The target is ribonuclease VapC12 from Actinomycetes.

Target sequence: MAGETLVAPELVDLEVVSVWCRQVAARLMPARRAASAVADLADLPLRRFSHRPLLHRIWQLRHTVTPYDAAYIALAEAFQVVLVTADARLSRASGVHCEIAAIGGR

Starting minibinder sequence: MKKKIKYVLSSDLAAGLFEEDLTPEEKKILKKIAKKIRKKYKNVDIWPFFGKDKVFVIYQDKKTKELYGLMEKI

In silico complex, binder last:
Amino acid sequence: MAGETLVAPELVDLEVVSVWCRQVAARLMPARRAASAVADLADLPLRRFSHRPLLHRIWQLRHTVTPYDAAYIALAEAFQVVLVTADARLSRASGVHCEIAAIGGR
Amino acid sequence: MKKKIKYVLSSDLAAGLFEEDLTPEEKKILKKIAKKIRKKYKNVDIWPFFGKDKVFVIYQDKKTKELYGLMEKI
Repeated sequence: MAGETLVAPELVDLEVVSVWCRQVAARLMPARRAASAVADLADLPLRRFSHRPLLHRIWQLRHTVTPYDAAYIALAEAFQVVLVTADARLSRASGVHCEIAAIGGR
Repeated sequence: MKKKIKYVLSSDLAAGLFEEDLTPEEKKILKKIAKKIRKKYKNVDIWPFFGKDKVFVIYQDKKTKELYGLMEKI
């Protein structure tokens, strides 16, 4: 029985594409590879959720994190699940009501 | 309850999907994890994210298309 799925705010797609744009511009990724990755992202059945129901919580977090980060935090709080991130600084954010697991970089 | 959402995925991890530069040690660890996953999901694509003492693995069952996450200590 499959029950341990991944979700993200809908804005995740734009943020990921923005990262790849910067990587291509910095010559860290070939443009052809990035184009292929964009197609794969579009086909990825990651469950995406609207930020509209989260706006009050995003606003409450405005002094701690950016609204972009707050969308991920608020979604994780709403589901009472773990936010997984590569940003260790995010795991130190005060006033959050979810577990944040930092994986990878320092 | 196991039939539910488990992880919210950040954009910085999602941007790392489809990357494949692993050390030999990381490849060994991934092979072990992949073996566990494939006991339950026969055809899967797997993407690891290695940290200092943990690995987070995203995998997709190619049959159902569902995405899953797994956190393991290393």

All structures here are computed, and the effect of each change is inferred from a model's assessment of the interface rather than measured.

## Mutant 1

Following Val8→Tyr + Leu13→Gln, the binder is predicted to bind far more weakly. In the parent, Val8 sits on the first strand among target Val7, Tyr72, Leu75, Ala76 and Leu83, while Leu13, on the first helix, touches target Val84, Thr85 and Ala86. The mutant has no reliable pose. Tyrosine may be too bulky, glutamine too polar, or both.

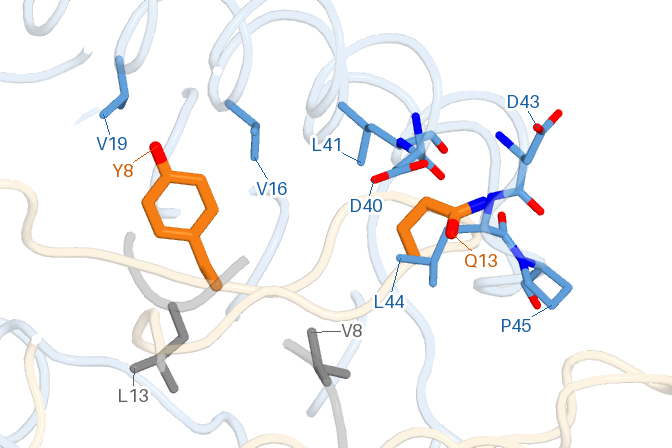
Val8→Tyr + Leu13→Gln laid onto the parent's pose, with old side chains gray, new ones orange, and target residues, including Val16, Val19, Leu41 and Leu44, blue. Throughout, dashed lines are the polar contacts of just the one model drawn; the text goes by what most predictions agree on, which may be fewer bonds.

## Mutant 2

Lys3→Met + Ala15→Pro yields a binder expected to grip about as firmly as the parent, which stays. Met3, in the opening loop, extends its contact from target Gly3 to Glu4 and Thr5. Helical Pro15 keeps target Val19 but loses Val16, and its backbone hydrogen bond moves from target Trp20 to Arg106. Gains and losses may cancel.

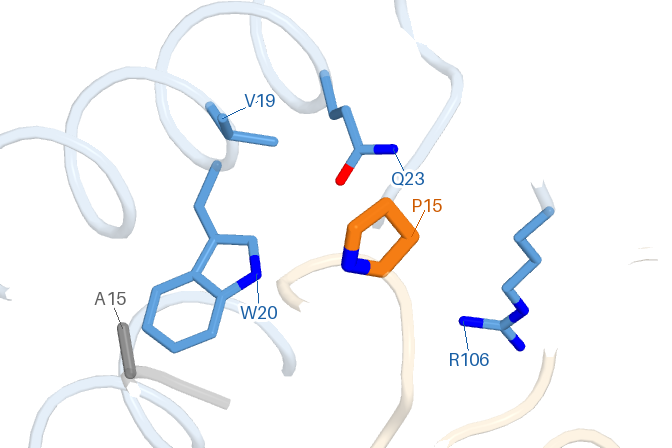
Ala15→Pro, with the old binder laid onto the new pose, beside target Val19, Trp20, Gln23 and Arg106.

## Mutant 3

Per the model, Asp12→Ala probably lowers affinity. From the binder's first helix, Asp12 hydrogen-bonds to target Thr85 and the backbone of Ala86 and Asp87. Alanine cannot accept these bonds and only grazes Ala86, which likely explains the loss.

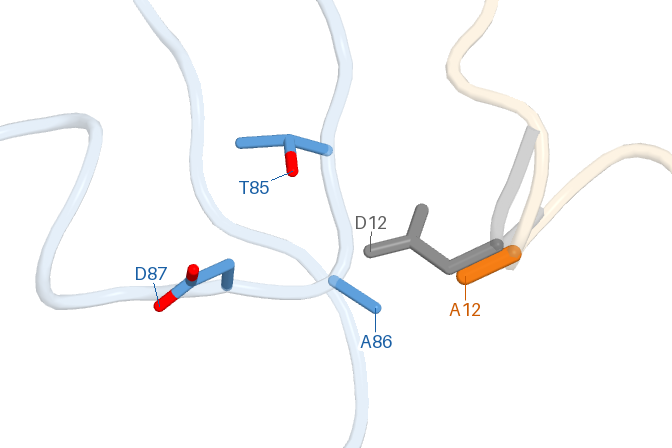
Asp12→Ala beside target Thr85, Ala86 and Asp87.

## Mutant 4

Following Leu13→Ile + Glu19→Thr, predicted binding is stronger, and this mutant becomes the parent. Ile13 covers target Val84, Thr85 and Ala86 as leucine did, and Thr19, like the glutamate, only brushes target Arg33. Binder Leu9 gains target Leu6, while binder Met71 loses target Val84. These small shifts do not clearly explain the gain.

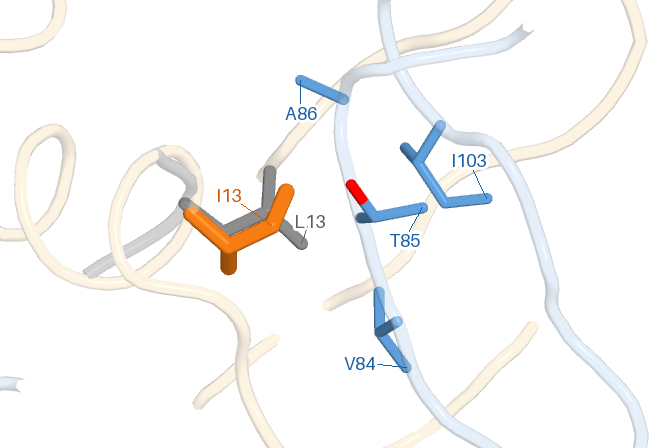
Leu13→Ile beside target Val84, Thr85, Ala86 and Ile103.

## Mutant 5

Ser11→Lys + Phe49→Asn yields a binder predicted to grip more firmly, and both changes are kept. On the first helix, Lys11 replaces serine's hydrogen bond to target Glu15 with a salt bridge, pairing opposite charges. On the second strand, Asn49 rests against target Ile103, which phenylalanine hardly reached. Binder Asp21 also gains a salt bridge to target Arg33. Either change could be responsible.

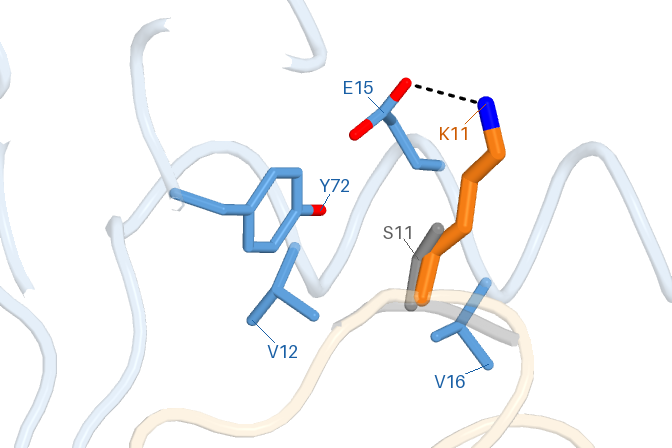
Ser11→Lys beside target Val12, Glu15, Val16 and Tyr72.

## Mutant 6

Per the model, Tyr7→Val probably lowers affinity sharply. Tyr7, on the binder's first strand, lies across target Leu6, Val82 and Val84. Valine keeps the backbone hydrogen bonds to target Thr5 and Val7 and picks up Glu4, but loses Leu6 and Val82. Strand pairing alone seems insufficient without a large side chain covering this hydrophobic patch.

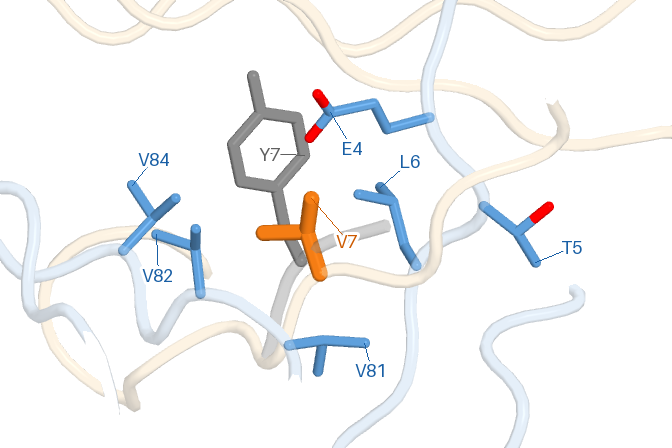
Tyr7→Val beside target Glu4, Thr5, Leu6, Val82 and Val84.

## Mutant 7

Following Ala15→Glu + Thr19→Glu, the binder is expected to bind more weakly. Glu15 gains a hydrogen bond to target Gln23 but sets a charge against target Val16, Val19 and Trp20. Glu19 gives up the contacts that threonine now makes with target Trp20 and Met29. This largely nonpolar surface may suit acidic side chains poorly.

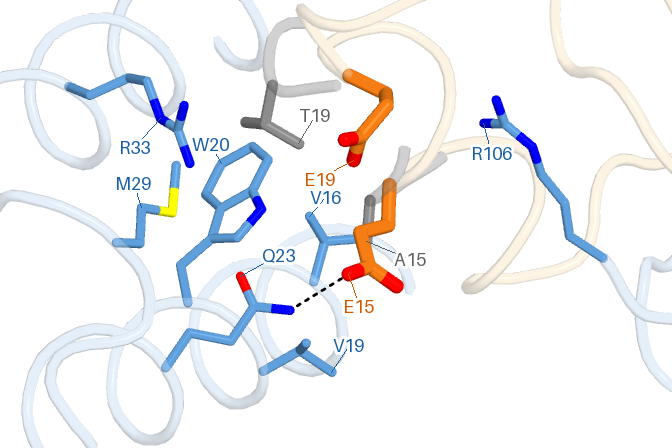
Ala15→Glu + Thr19→Glu near target Val16, Val19, Trp20, Gln23 and Met29.

## Mutant 8

Phe18→Asn + Gly51→Lys yields a binder modelled to grip far less firmly, with no dependable pose. In the parent, helical Phe18 nestles among target Trp20, Ala37, Asp40, Leu41 and Leu44, whereas loop residue Gly51 just skims target Ile103. Losing the aromatic ring is the likelier cause, though replacing a flexible glycine could also strain the loop.

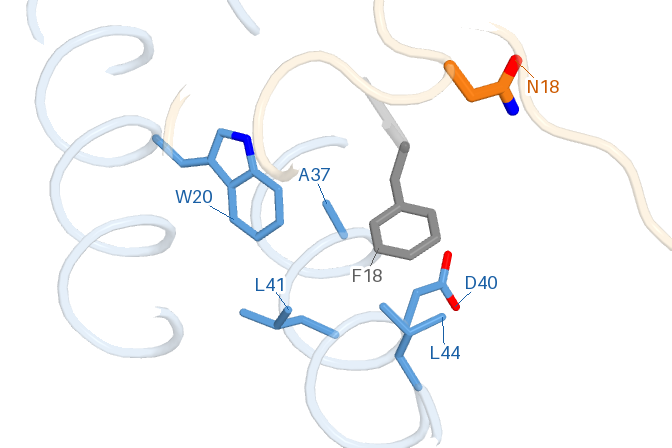
Phe18→Asn beside target Trp20, Ala37, Asp40, Leu41 and Leu44.

## Mutant 9

Per the model, Gln60→Leu probably boosts affinity, and it is carried forward. Both side chains reach from the binder's third strand to target Pro45, but leucine is plausibly a better partner for that nonpolar ring. Binder Trp47 also gains contact with target Leu44.

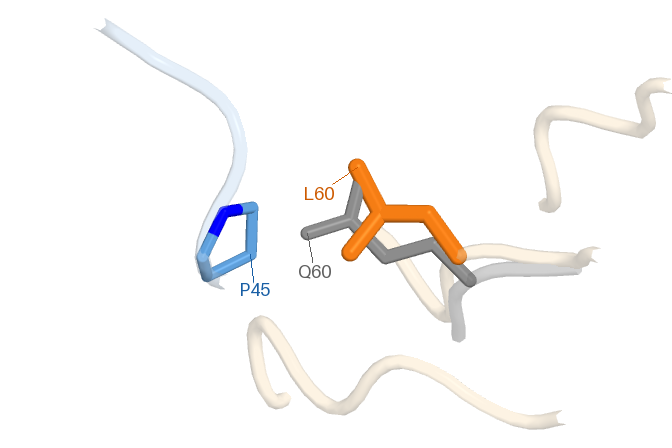
Gln60→Leu beside target Pro45.

## Mutant 10

Following Gly69→Ala, predicted binding is about as strong as before, so the parent stays. On the fourth strand, Ala69 meets target Leu6 and forms a backbone hydrogen bond with target Glu4, both of which glycine only grazed. New contacts do not always bring a predicted gain.

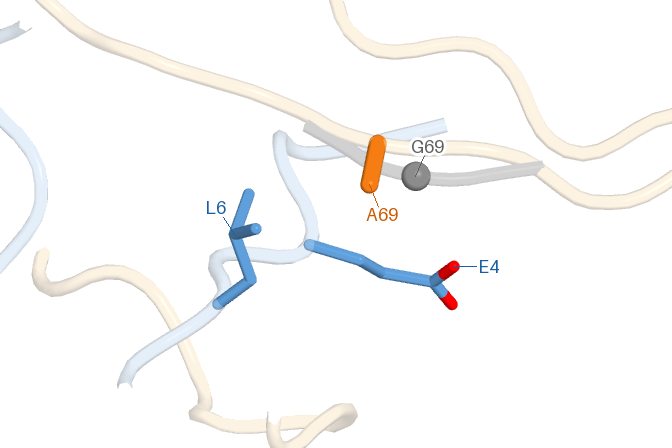
Gly69→Ala beside target Glu4 and Leu6.

## Mutant 11

Val8→Ala + Lys11→Ser yields a binder expected to grip about as firmly as the parent, and it is not kept. Ala8 loses target Val7, Tyr72 and Leu75 but retains Ala76, Leu83 and the backbone hydrogen bonds to target Val82 and Val84. Ser11 touches target Glu15 without a salt bridge. Apparently neither valine's extra bulk nor that bridge is essential.

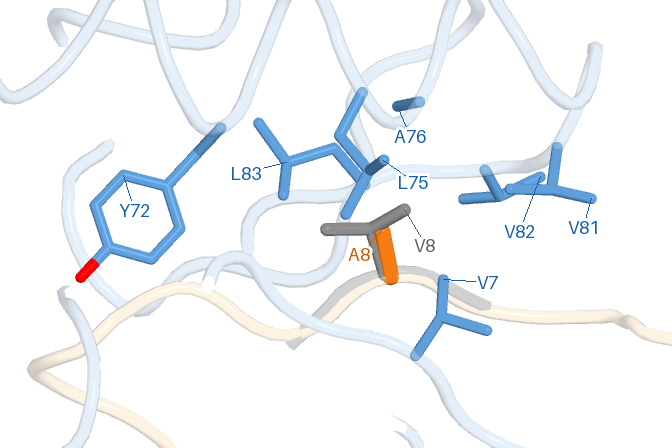
Val8→Ala beside target Val7, Tyr72, Leu75, Ala76 and Leu83.

## Mutant 12

Per the model, Leu30→Tyr probably leaves affinity essentially unaltered, and the parent stays. This position on the binder's second helix makes no lasting target contact with either side chain.

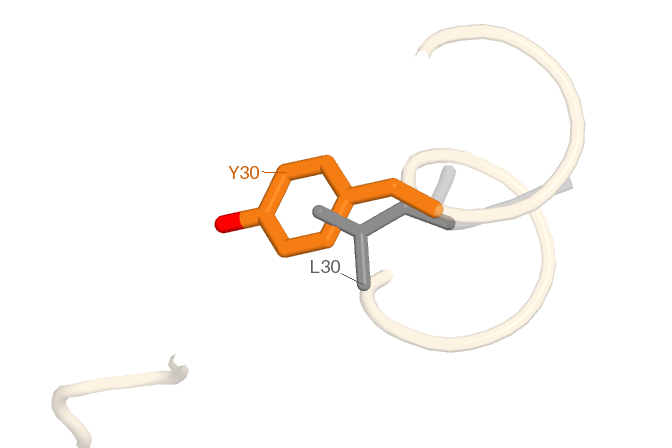
Leu30→Tyr, with no target residue close enough to draw.

## Mutant 13

Following Ile13→Pro + Ala15→Leu, the binder is predicted to bind more weakly. Pro13 keeps target Val84 but loses Thr85, Ala86 and Ile103. Leu15 touches target Val19 and Trp20 but loses Val16 and the backbone hydrogen bond to Trp20. Proline may distort the helix here, although it was tolerated at binder position 15, and leucine may share the blame.

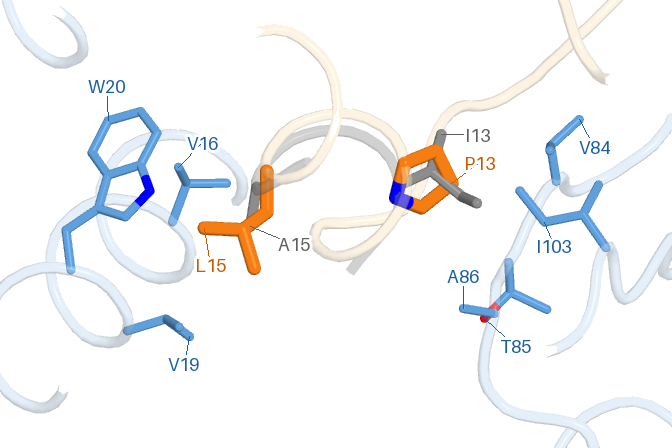
Ile13→Pro + Ala15→Leu near target Val16, Val19, Trp20, Val84, Thr85 and Ile103.

## Mutant 14

Ser10→Tyr + Leu67→Trp yields a binder modelled to grip less firmly. Tyr10, in the loop before the first helix, reaches target Asp69, Tyr72 and Leu90 but loses serine's side-chain hydrogen bond to the backbone of target Val84. On the fourth strand, Trp67 keeps target Leu44 and gains Pro45 but loses Leu6 and Leu46. The large rings may displace their neighbours, since binder Val8 also loses target Tyr72.

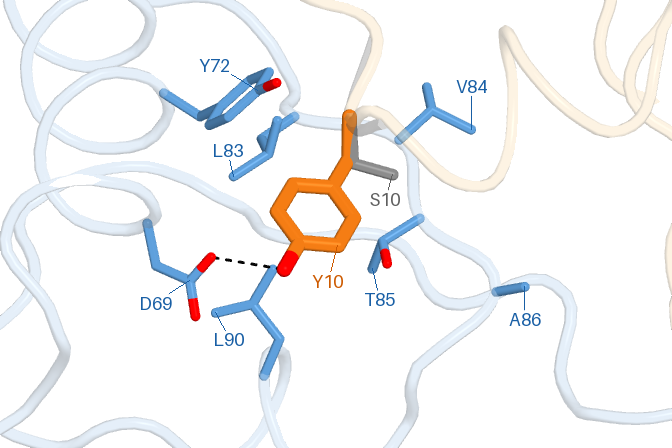
Ser10→Tyr beside target Asp69, Tyr72, Val84, Thr85 and Leu90.

## Mutant 15

Per the model, Leu70→Phe probably makes little difference to affinity, and it is not kept. Although it lies on the same binder strand as Leu67, position 70 has no persistent target contact before or after.

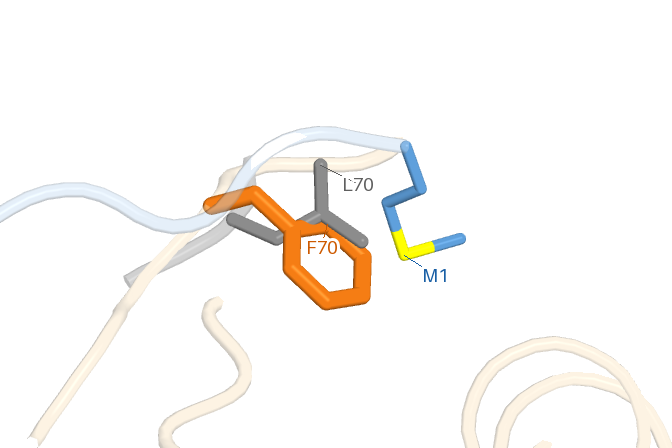
Leu70→Phe near target Met1.

## Mutant 16

Following Val8→Ser + Leu9→Ile + Phe18→Lys, predicted binding is weaker. Ser8 keeps the contacts that alanine made, though it puts a hydroxyl in nonpolar surroundings. Ile9 trades target Leu6 for Leu46. Lys18 loses phenylalanine's whole pocket, including target Trp20, Leu41 and Leu44. That loss is the leading suspect, but no mutant tests it alone.

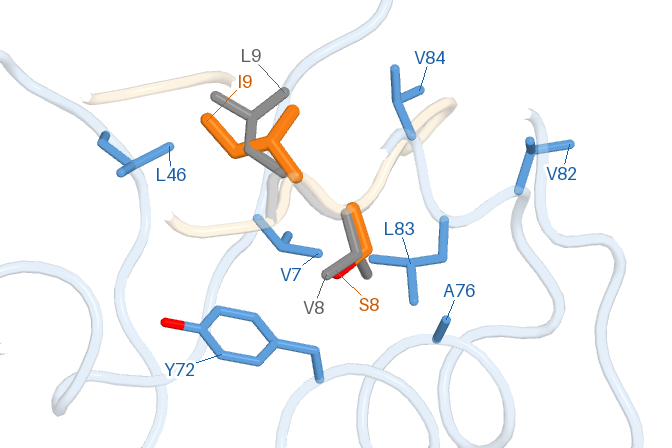
Val8→Ser + Leu9→Ile near target Val7, Leu46, Ala76 and Leu83.

## Mutant 17

Glu26→Leu + Leu67→Asp yields a binder predicted to grip far less firmly, and no trustworthy pose emerges. In the parent, Glu26 on the second helix has no regular target partner, while Leu67 sits against target Leu6, Leu44 and Leu46. Placing a charge among those leucines is probably the costlier change.

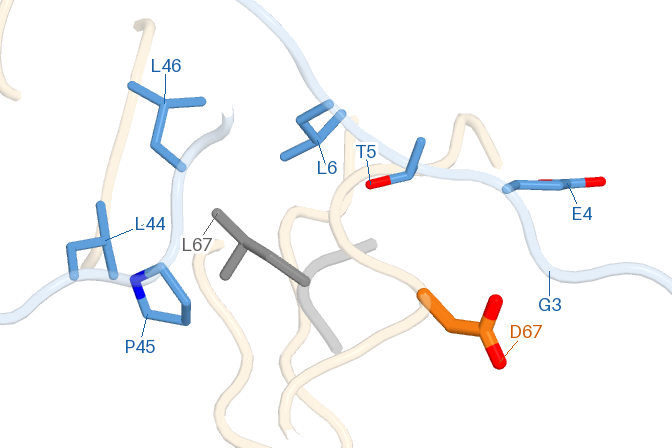
Leu67→Asp laid onto the parent's pose, near target Leu6, Leu44, Pro45 and Leu46.

## Mutant 18

Per the model, Met1→Leu + Lys2→Ala probably has little effect on affinity, so the parent stays. The binder's first two residues go from no sustained contact to brushing target Met1 and Ala2, apparently too lightly to matter.

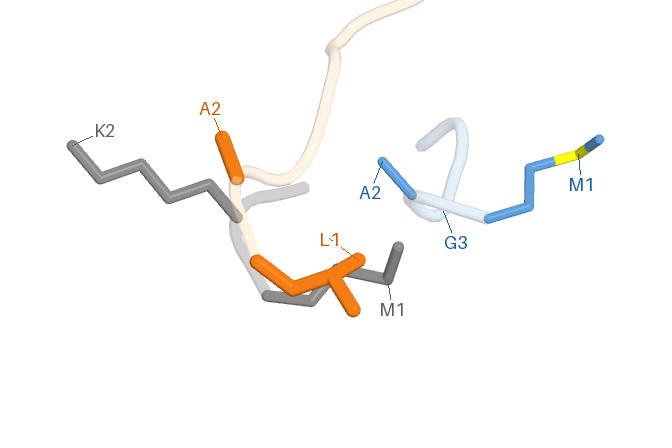
Met1→Leu + Lys2→Ala near target Met1, Ala2 and Gly3.

## Mutant 19

Following Ala14→Val + Leu17→Met + Gly69→Ala, the binder is predicted to bind more strongly, and all three changes are kept. On the first helix, Val14 settles against target Val12 and Val16, and Met17 against target Leu44, all of which the old residues only skimmed. Ala69 meets target Leu6. Since Gly69→Ala alone made little difference, fuller hydrophobic packing along the helix is the likelier source of the gain.

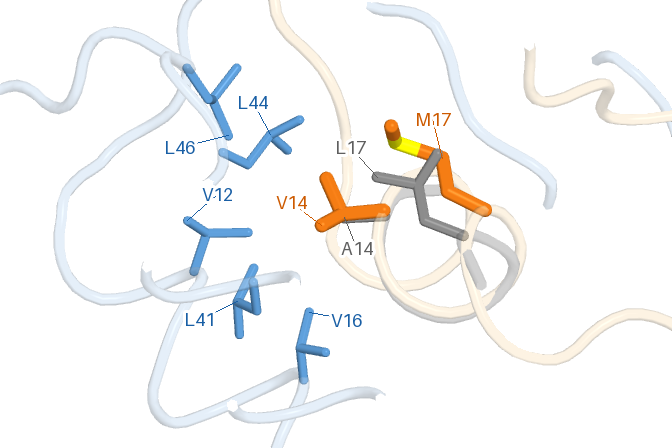
Ala14→Val + Leu17→Met near target Val12, Val16, Leu41, Leu44 and Leu46.

## The final design

Mutant 19 is the best overall and is predicted to bind far more strongly than the start, with a confidently modelled interface. It carries Ser11→Lys + Leu13→Ile + Ala14→Val + Leu17→Met + Glu19→Thr + Phe49→Asn + Gln60→Leu + Gly69→Ala.

Final sequence: MKKKIKYVLSKDIVAGMFTEDLTPEEKKILKKIAKKIRKKYKNVDIWPNFGKDKVFVIYLDKKTKELYALMEKI

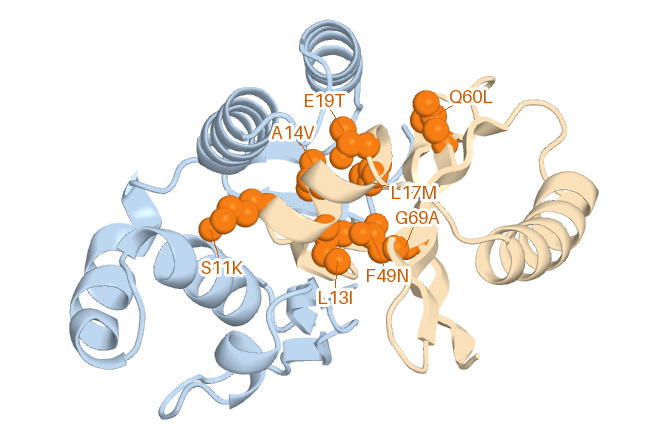
The whole final complex, with the target pale blue, the binder pale orange, and side chains that differ from the start as orange spheres.

## What this target wants

The predictions favor a binder strand that pairs through its backbone with target Thr5 and Val7 on one side and Val82 and Val84 on the other. Binder position 7 wants a large side chain such as tyrosine over target Leu6, Val82 and Val84, while position 8 accepts valine or alanine.

Along the first helix, they favor aspartate over alanine at binder position 12, although its hydrogen bonds are absent from the final model. They also favor hydrophobic residues at 13, 14 and 17, and phenylalanine at 18 against target Trp20, Leu41 and Leu44. Alanine at 15 and threonine at 19 fit, and Lys11 complements target Glu15 but seems optional. On the later binder strands, leucines at 60 and 67 suit the nonpolar patch formed by target Leu6, Leu44, Pro45 and Leu46.

The clearest things to avoid are shrinking binder Tyr7 to valine and stripping Asp12 to alanine. Combined changes also caution against polar or charged residues at binder positions 18 and 67, glutamates at 15 and 19, glutamine or proline at 13, and bulky rings at 8, 10 and 67. The changes tried at binder positions 1, 2, 30 and 70 make little predicted difference.